# Side-chain substitutions in a minibinder against an NTF2 family protein

The target was a nuclear transport factor 2 (NTF2) family protein from Micrococcaceae, possibly a single domain of it. Its site comprised a pocket between helices and strands, with both aromatic and polar side chains, and an adjoining rim.

Target sequence: MTQVPLSAAGTLPAAEHRHLIENALALYCLAMDEHDATAAGHLLTDAQLHFKDQPLQTGADAIAGFYAGAFTNPAPTRHLITNLLTQTDGPDITYRATYQRWSLAGTHPACQAIGEYRGRFTPTPERLKWTEHRILQA

Starting binder, 83 residues: GDDDEEEEEEELRKQIANYEALFIVIQFMDVDDEELQRLIREARRAYRRLKSNGENRADFEPFRRAVNRVLRRLAELDLGLIY

Predicted structure:
């Protein structure tokens, strides 16, 4: 089956890398919805965490600390990822995706926020390292 | 001893960095709630004092408490930080 042509900027990563990135983002969203700060820190061990243009934290313990604070008095939510785009950038792979945060606190689920995740993974001989995760609100 | 003081200073620095990161995100919360906005202003005042006075434990504690009040108010509104 012939792949649809992309623009010059649309260099596709290996399918396995896209799969791993999609799975990593799913694990991140599960950590958010389960309020598992330790899991978030572990996933982002090698990453620079940003909110918009502001660097927040680096390193597993610092990132877990940030999320532990963010999960104070947590609300029941579901985070959904859509429109995942992955592209090669030199040795790295960038991603962007739309996220939706839905509250389950009421009698019906309600969308609380729509935003965007952007970031970067860096392949090594051993694994695909998550090196940047950026949270953007709509 | 010196090791204990060094560990305390490192722990304080980590705590300040964490609460600074939380406060960065809080300032982008566009929520039409008067009490929340008041609590954010209180946290901002405590933050300014912390930065002006050299980031010591005595000024950090009011900032930490102010940020925690903002987070509690967000929870009362069935909201949370953007992440």

Binder helix 1 lay along target Phe51, Leu56 and Phe66, helix 3 touched the target loop at Asn73, and the C-terminal tail reached into the pocket. All structures and effects were computed, with outcomes taken from interface scores rather than experiments. Each round modified the best design so far, called the parent.

## Helix 1 and the approach to the tail

Round 1, A17Y/A75V/L79F/L81W, was far inferior by the score. In the parent, binder Ala75 touched target Asn73, and binder Leu81 lay against target Ala70. All four side chains grew, so crowding was plausible, but the variant could not be placed reliably enough to tell.

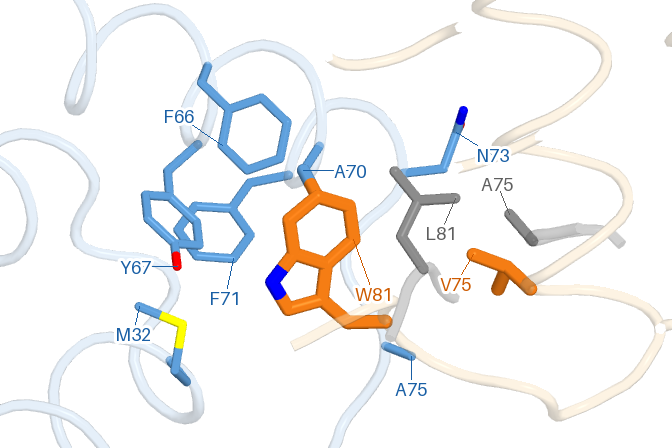
Binder L81W and A75V near target Phe66, Ala70 and Asn73, with old side chains gray, new ones orange and target residues blue. Here and below, any dashes link polar atoms that lie close in one sampled model; the text follows the consensus of the predictions, so the two can differ.

Round 2 introduced I16V/N18I/D78Q/L79V, which was expected to enhance affinity and became the parent. Binder Ile18 gave up the asparagine's hydrogen bond to target Gln57 but stayed against target Gly65, where the exposed helix surface may suit a nonpolar group. The other new side chains made little or no contact, while binder Leu71 gained packing against target Thr72. No single substitution could be credited.

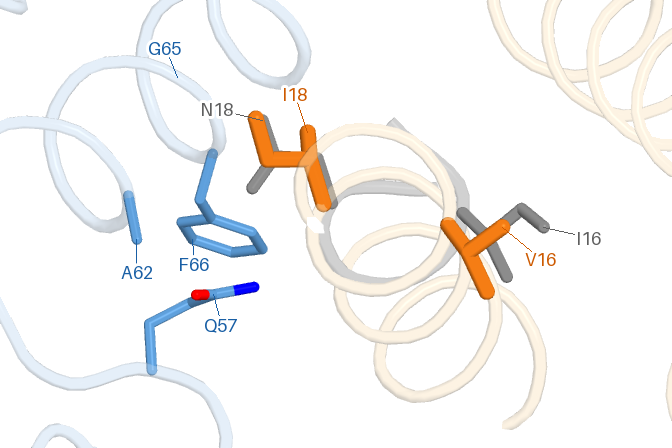
Binder N18I and I16V, shown with target Gln57, Ala62, Gly65 and Phe66.

In round 3, V25I/I82L was expected to hurt considerably. Binder residue 25 still met target Phe51, Leu56 and Phe66, and binder residue 82 still met target Phe51 and Gln137. Binder Leu71 lost its new contact, but such modest differences did not explain so large a decline.

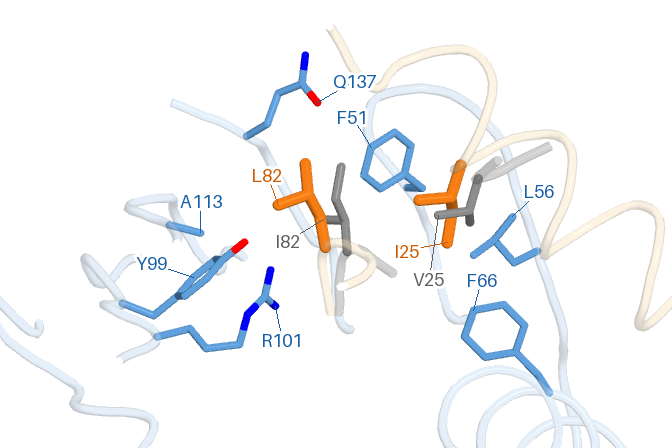
Binder I82L and V25I among target Phe51, Leu56, Phe66 and Gln137.

V25H alone, in round 4, was far inferior by the score. Binder Val25 had nestled among target Phe51, Leu56 and Phe66, whereas the histidine variant had no dependable binding mode. A larger, polar ring probably fitted this hydrophobic patch poorly.

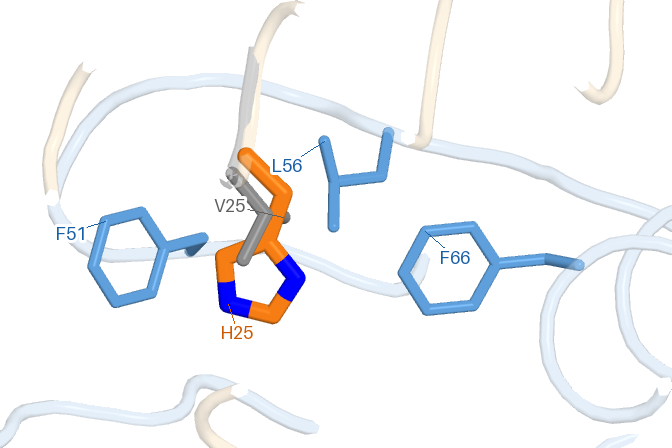
Binder V25H beside target Phe51, Leu56 and Phe66.

## The pocket around the C-terminus

Round 5 made Y83D, which was expected to enhance affinity and was carried forward. Binder Tyr83 had packed against target Met32, Tyr67, Phe71 and His79. Aspartate kept the backbone hydrogen bonds to target Tyr28 and Tyr117, and added side-chain hydrogen bonds to target His79 and Tyr99 and a salt bridge to target Arg101. Next door, binder Ile82 gained packing against target Phe66 and Tyr67. The short carboxylate apparently satisfied polar groups that the ring had left unused.

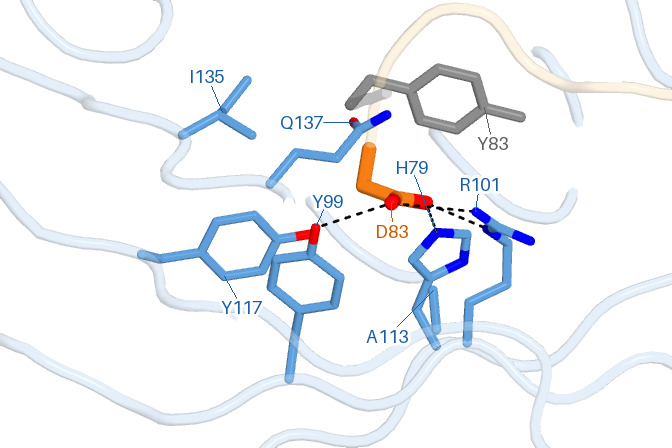
Binder Y83D with target His79, Tyr99, Arg101 and Tyr117.

## The strand edge and the flanking loop

A17E, in round 6, left the score essentially unchanged and was not retained. Binder residue 17 bonded to target Gln57 through its backbone both before and after, and the glutamate side chain found no partner.

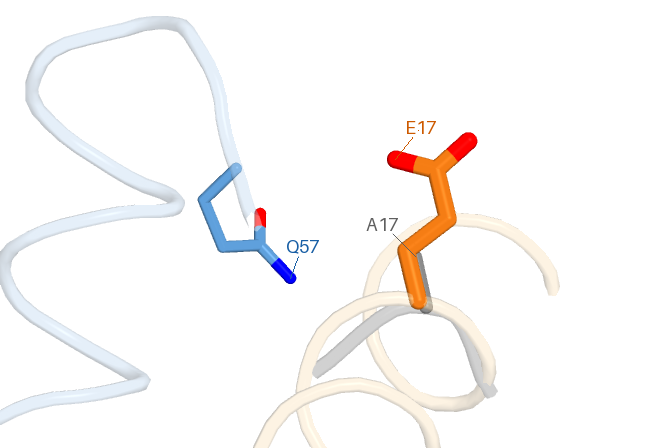
Binder A17E next to target Gln57.

Round 7 combined A17S/I24F/L74Y/L81I and was expected to reduce affinity sharply. In the parent, binder Ile24 covered target Gln54 and Leu56, while binder Leu74 and Leu81 met target Thr72 and Ala70, respectively. The new rings may have been too bulky, but the modelled complex was too uncertain to show a cause.

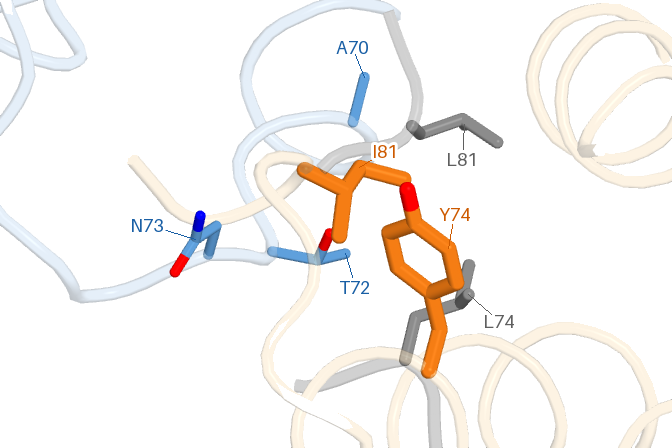
Binder L81I and L74Y, overlaid on the parent's pose, near target Ala70, Thr72 and Asn73.

With Q78Y/V79Q, round 8 was far inferior by the score. Although they had made little contact when introduced, binder Gln78 and Val79 by now formed backbone hydrogen bonds to target Asn73 and Thr72. Side chains can influence such bonds by changing a loop's preferred shape, though no trustworthy pose emerged to confirm that here.

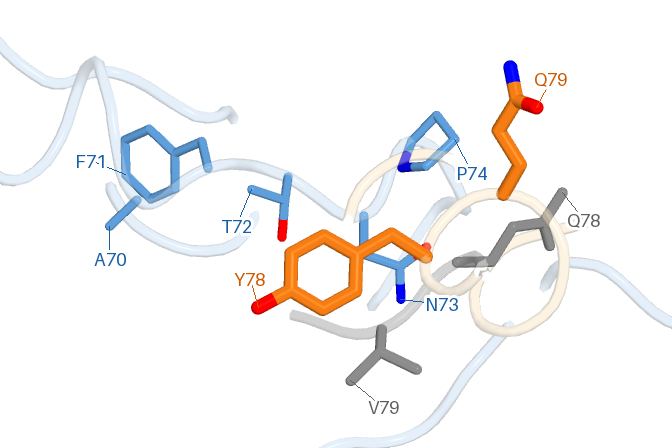
Binder Q78Y and V79Q, superposed on the parent's pose, beside target Thr72, Asn73 and Pro74.

## The tail and the pocket walls

Round 9, F28V/L71F/L81P/I82L, was expected to hurt badly. Binder Val28 kept target Phe51 but lost the ring's packing against target Lys52 and Gln54. Binder Pro81 lacked the earlier backbone bond to target Gln137, and binder Leu82 left target Phe51 and Ile135. Both it and binder Phe71 moved onto target Ala70. Any of these changes could have contributed.

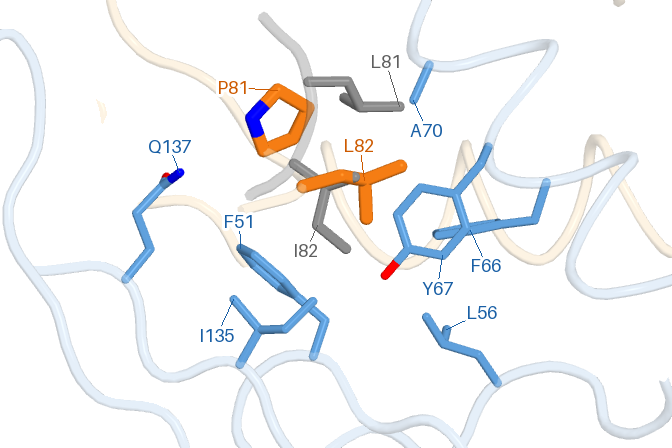
Binder I82L and L81P with target Phe51, Phe66, Ala70, Ile135 and Gln137.

A large reduction in affinity was expected from Q78H/V79L in round 10. The parent's Gln78 rested on target Pro74, beside the backbone bonds to that loop, but the variant's placement was unresolved. As in round 8, the effects of the two positions could not be separated.

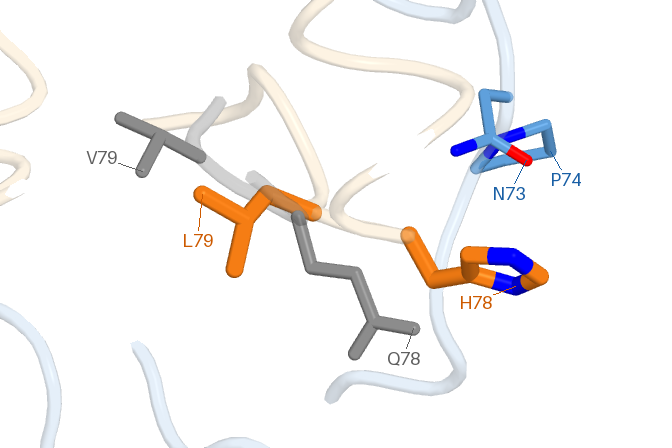
Binder Q78H and V79L near target Asn73 and Pro74.

Round 11 tried A43S/D83V, which was inferior by the score. Binder residue 43, in helix 2, made no steady contact in either form. Binder Val83 retained backbone bonds to target Tyr28 and Tyr117 and packed against target Met32 and Tyr67, but the carboxylate's interactions vanished and the binder shifted. That loss seemed the likelier cause.

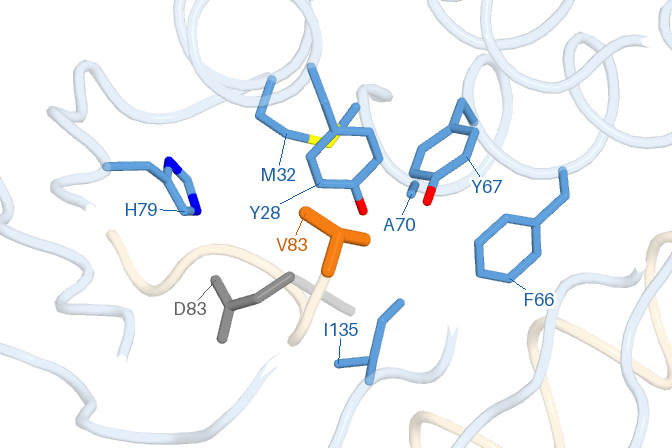
Binder D83V among target Tyr28, Met32, Tyr67 and His79.

In round 12, L71Y/I82V was expected to reduce affinity greatly. Binder Tyr71 exchanged target Gly69 and Thr72 for Ala70, and the shorter binder Val82 no longer reached target Phe51 or Ile135. The resemblance to round 9 suggested that isoleucine spanned the pocket better, although both rounds also put a ring at binder position 71.

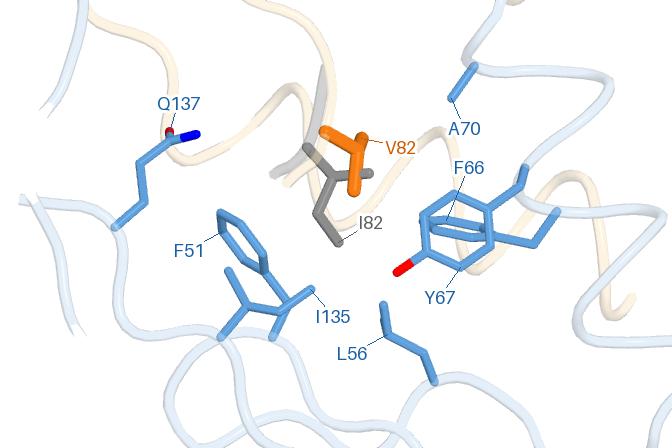
Binder I82V with target Phe51, Phe66, Tyr67 and Ile135.

L22N/I82Q followed in round 13 and was far inferior by the score. Binder Leu22 had covered target Phe66, Gly69 and Ala70, and binder Ile82 had sat against the pocket's aromatic wall. No convincing complex was obtained, perhaps because amides are costly to bury without hydrogen-bond partners.

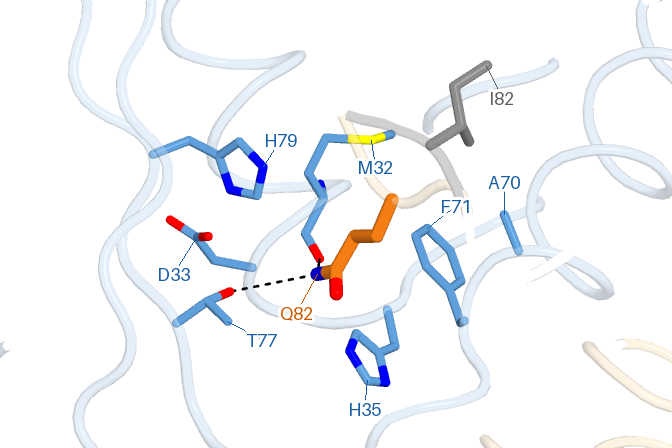
Binder I82Q, shown with target Met32, Ala70, Phe71 and His79.

## The rim and the pocket entrance

Round 14 brought K14L/G80S, which was expected to help and became the parent. Binder Lys14 had lacked a stable partner, whereas leucine packed against target Asp61 and Ala62. Binder Gly80 had only grazed the target loop, whereas serine hydrogen-bonded to target Asn73 and lay against target Arg101. Either addition, or both, could have accounted for the gain.

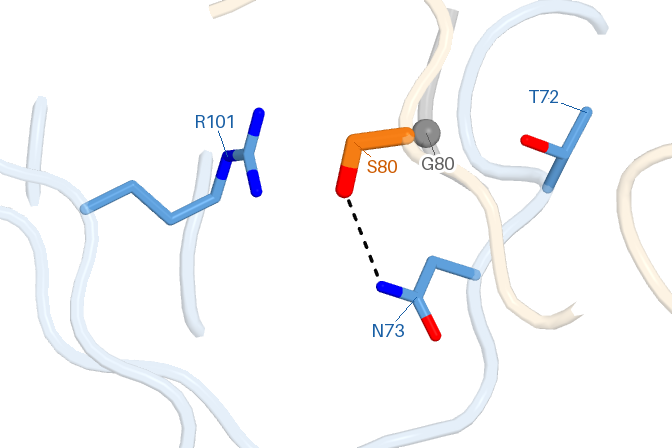
Binder G80S beside target Thr72, Asn73 and Arg101.

By the score, A21W/S80Y in round 15 was inferior. Binder Trp21 kept alanine's contacts and also reached target Ala62 and Ile63, but binder Ile24 and Val25 came away from target Leu56. Binder Tyr80 gained packing against target His79 while losing the hydrogen bond to target Asn73. The added bulk may have displaced more useful interactions than it supplied.

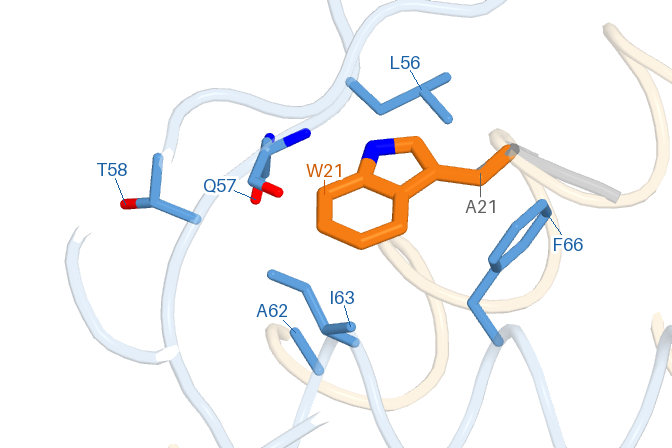
Binder A21W with target Leu56, Ala62, Ile63 and Phe66.

## The pocket interior

Round 16, A17S/L71F/I82V/D83G, was expected to hurt severely. Binder Ser17 added a hydrogen bond to target Gln57, and binder Phe71 again moved to target Ala70. In the binder's tail, Val82 scarcely reached the pocket wall, Gly83 kept only a backbone bond to target Tyr117, and Gln78 let go of the target loop. The tail appeared to have lost much of its hold.

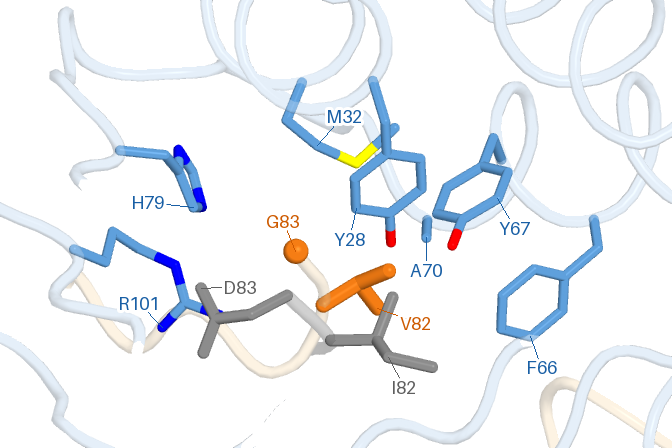
Binder D83G and I82V among target Tyr28, Tyr67, His79 and Arg101.

Round 17 made D83G alone and was inferior by the score. The backbone bonds to target Tyr28 and Tyr117 survived, but the interactions with target His79, Tyr99 and Arg101 did not. This isolated the value of the aspartate, and the milder decline implied that the other substitutions in round 16 had together done further harm.

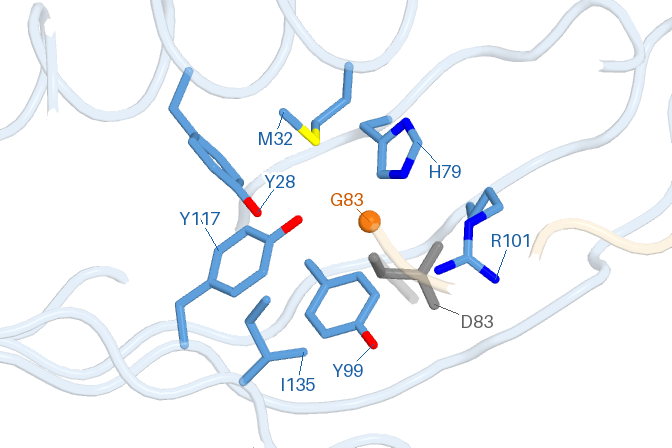
Binder D83G with target Tyr28, His79, Tyr99, Arg101 and Tyr117.

## The edges of the helix 1 contact

L14Y/F28W/L74S/L81I, in round 18, was expected to reduce affinity. Binder Tyr14 bonded to the backbone of target Asp61, and binder Ile81 stayed against target Ala70. However, binder Trp28 lost target Gln54, and neither binder Ser74 nor Leu71 packed against target Thr72. Thinner coverage at these edges may have outweighed the new bond.

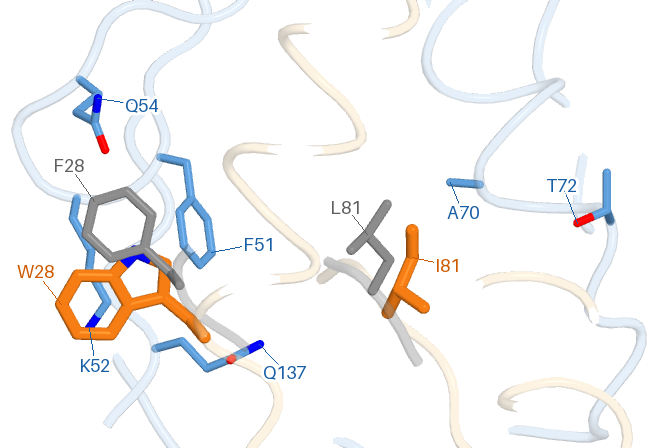
Binder F28W and L81I with target Phe51, Lys52, Gln54 and Ala70.

Round 19 tested A17R, which was about level with the parent by the score and was not kept. Binder Arg17 preserved the backbone bond to target Gln57 and added hydrogen bonds to the backbone and side chain of target Thr58. Competition from water and the cost of ordering a long side chain may have cancelled their benefit.

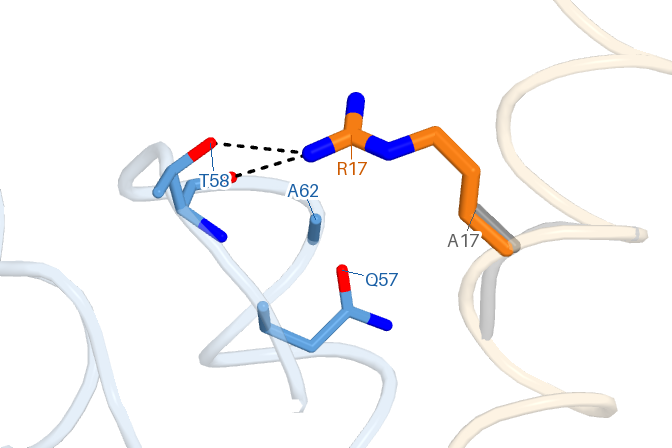
Binder A17R near target Gln57, Thr58 and Ala62.

## The interface as a whole

The best design came from round 14. It carried K14L/I16V/N18I/D78Q/L79V/G80S/Y83D and was far superior to the starting binder by the score.

Final sequence: GDDDEEEEEEELRLQVAIYEALFIVIQFMDVDDEELQRLIREARRAYRRLKSNGENRADFEPFRRAVNRVLRRLAELQVSLID

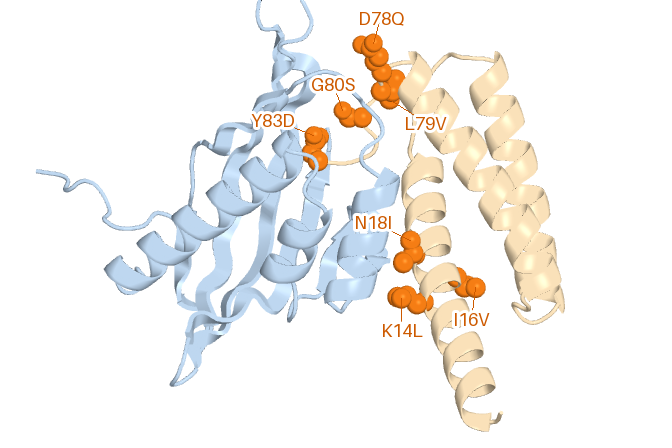
The final complex, with the target pale blue, the binder pale orange and side chains that differ from the start as orange spheres.

The predictions most clearly favored aspartate at binder position 83, facing target His79, Tyr99 and Arg101. Tyrosine and glycine were each inferior in direct comparisons, as was a variant carrying valine. Beside it, the favored tail had Ile82 spanning target Phe51, Phe66, Tyr67 and Ile135, and Leu81 against target Ala70. Every replacement of those two accompanied a decline, though always with other substitutions. Binder Gln78, Val79 and the small, polar Ser80 hydrogen-bonded to the target loop, while the aliphatic binder Leu71 and Leu74 covered target Thr72.

On binder helix 1, the predictions favored a closely fitted nonpolar face: compact Ala21 and Val25 over target Leu56 and Phe66, surrounded by binder Leu14, Ile18, Leu22, Ile24 and Phe28. Binder position 17, which bonded through its backbone, accepted either charge without benefit.

The predictions argued against histidine at binder position 25 and against removing the acidic side chain at 83. Less certainly, because the substitutions came in groups, they also disfavored amides at binder positions 22 and 82 and large rings at 21, 71 and 78 through 81.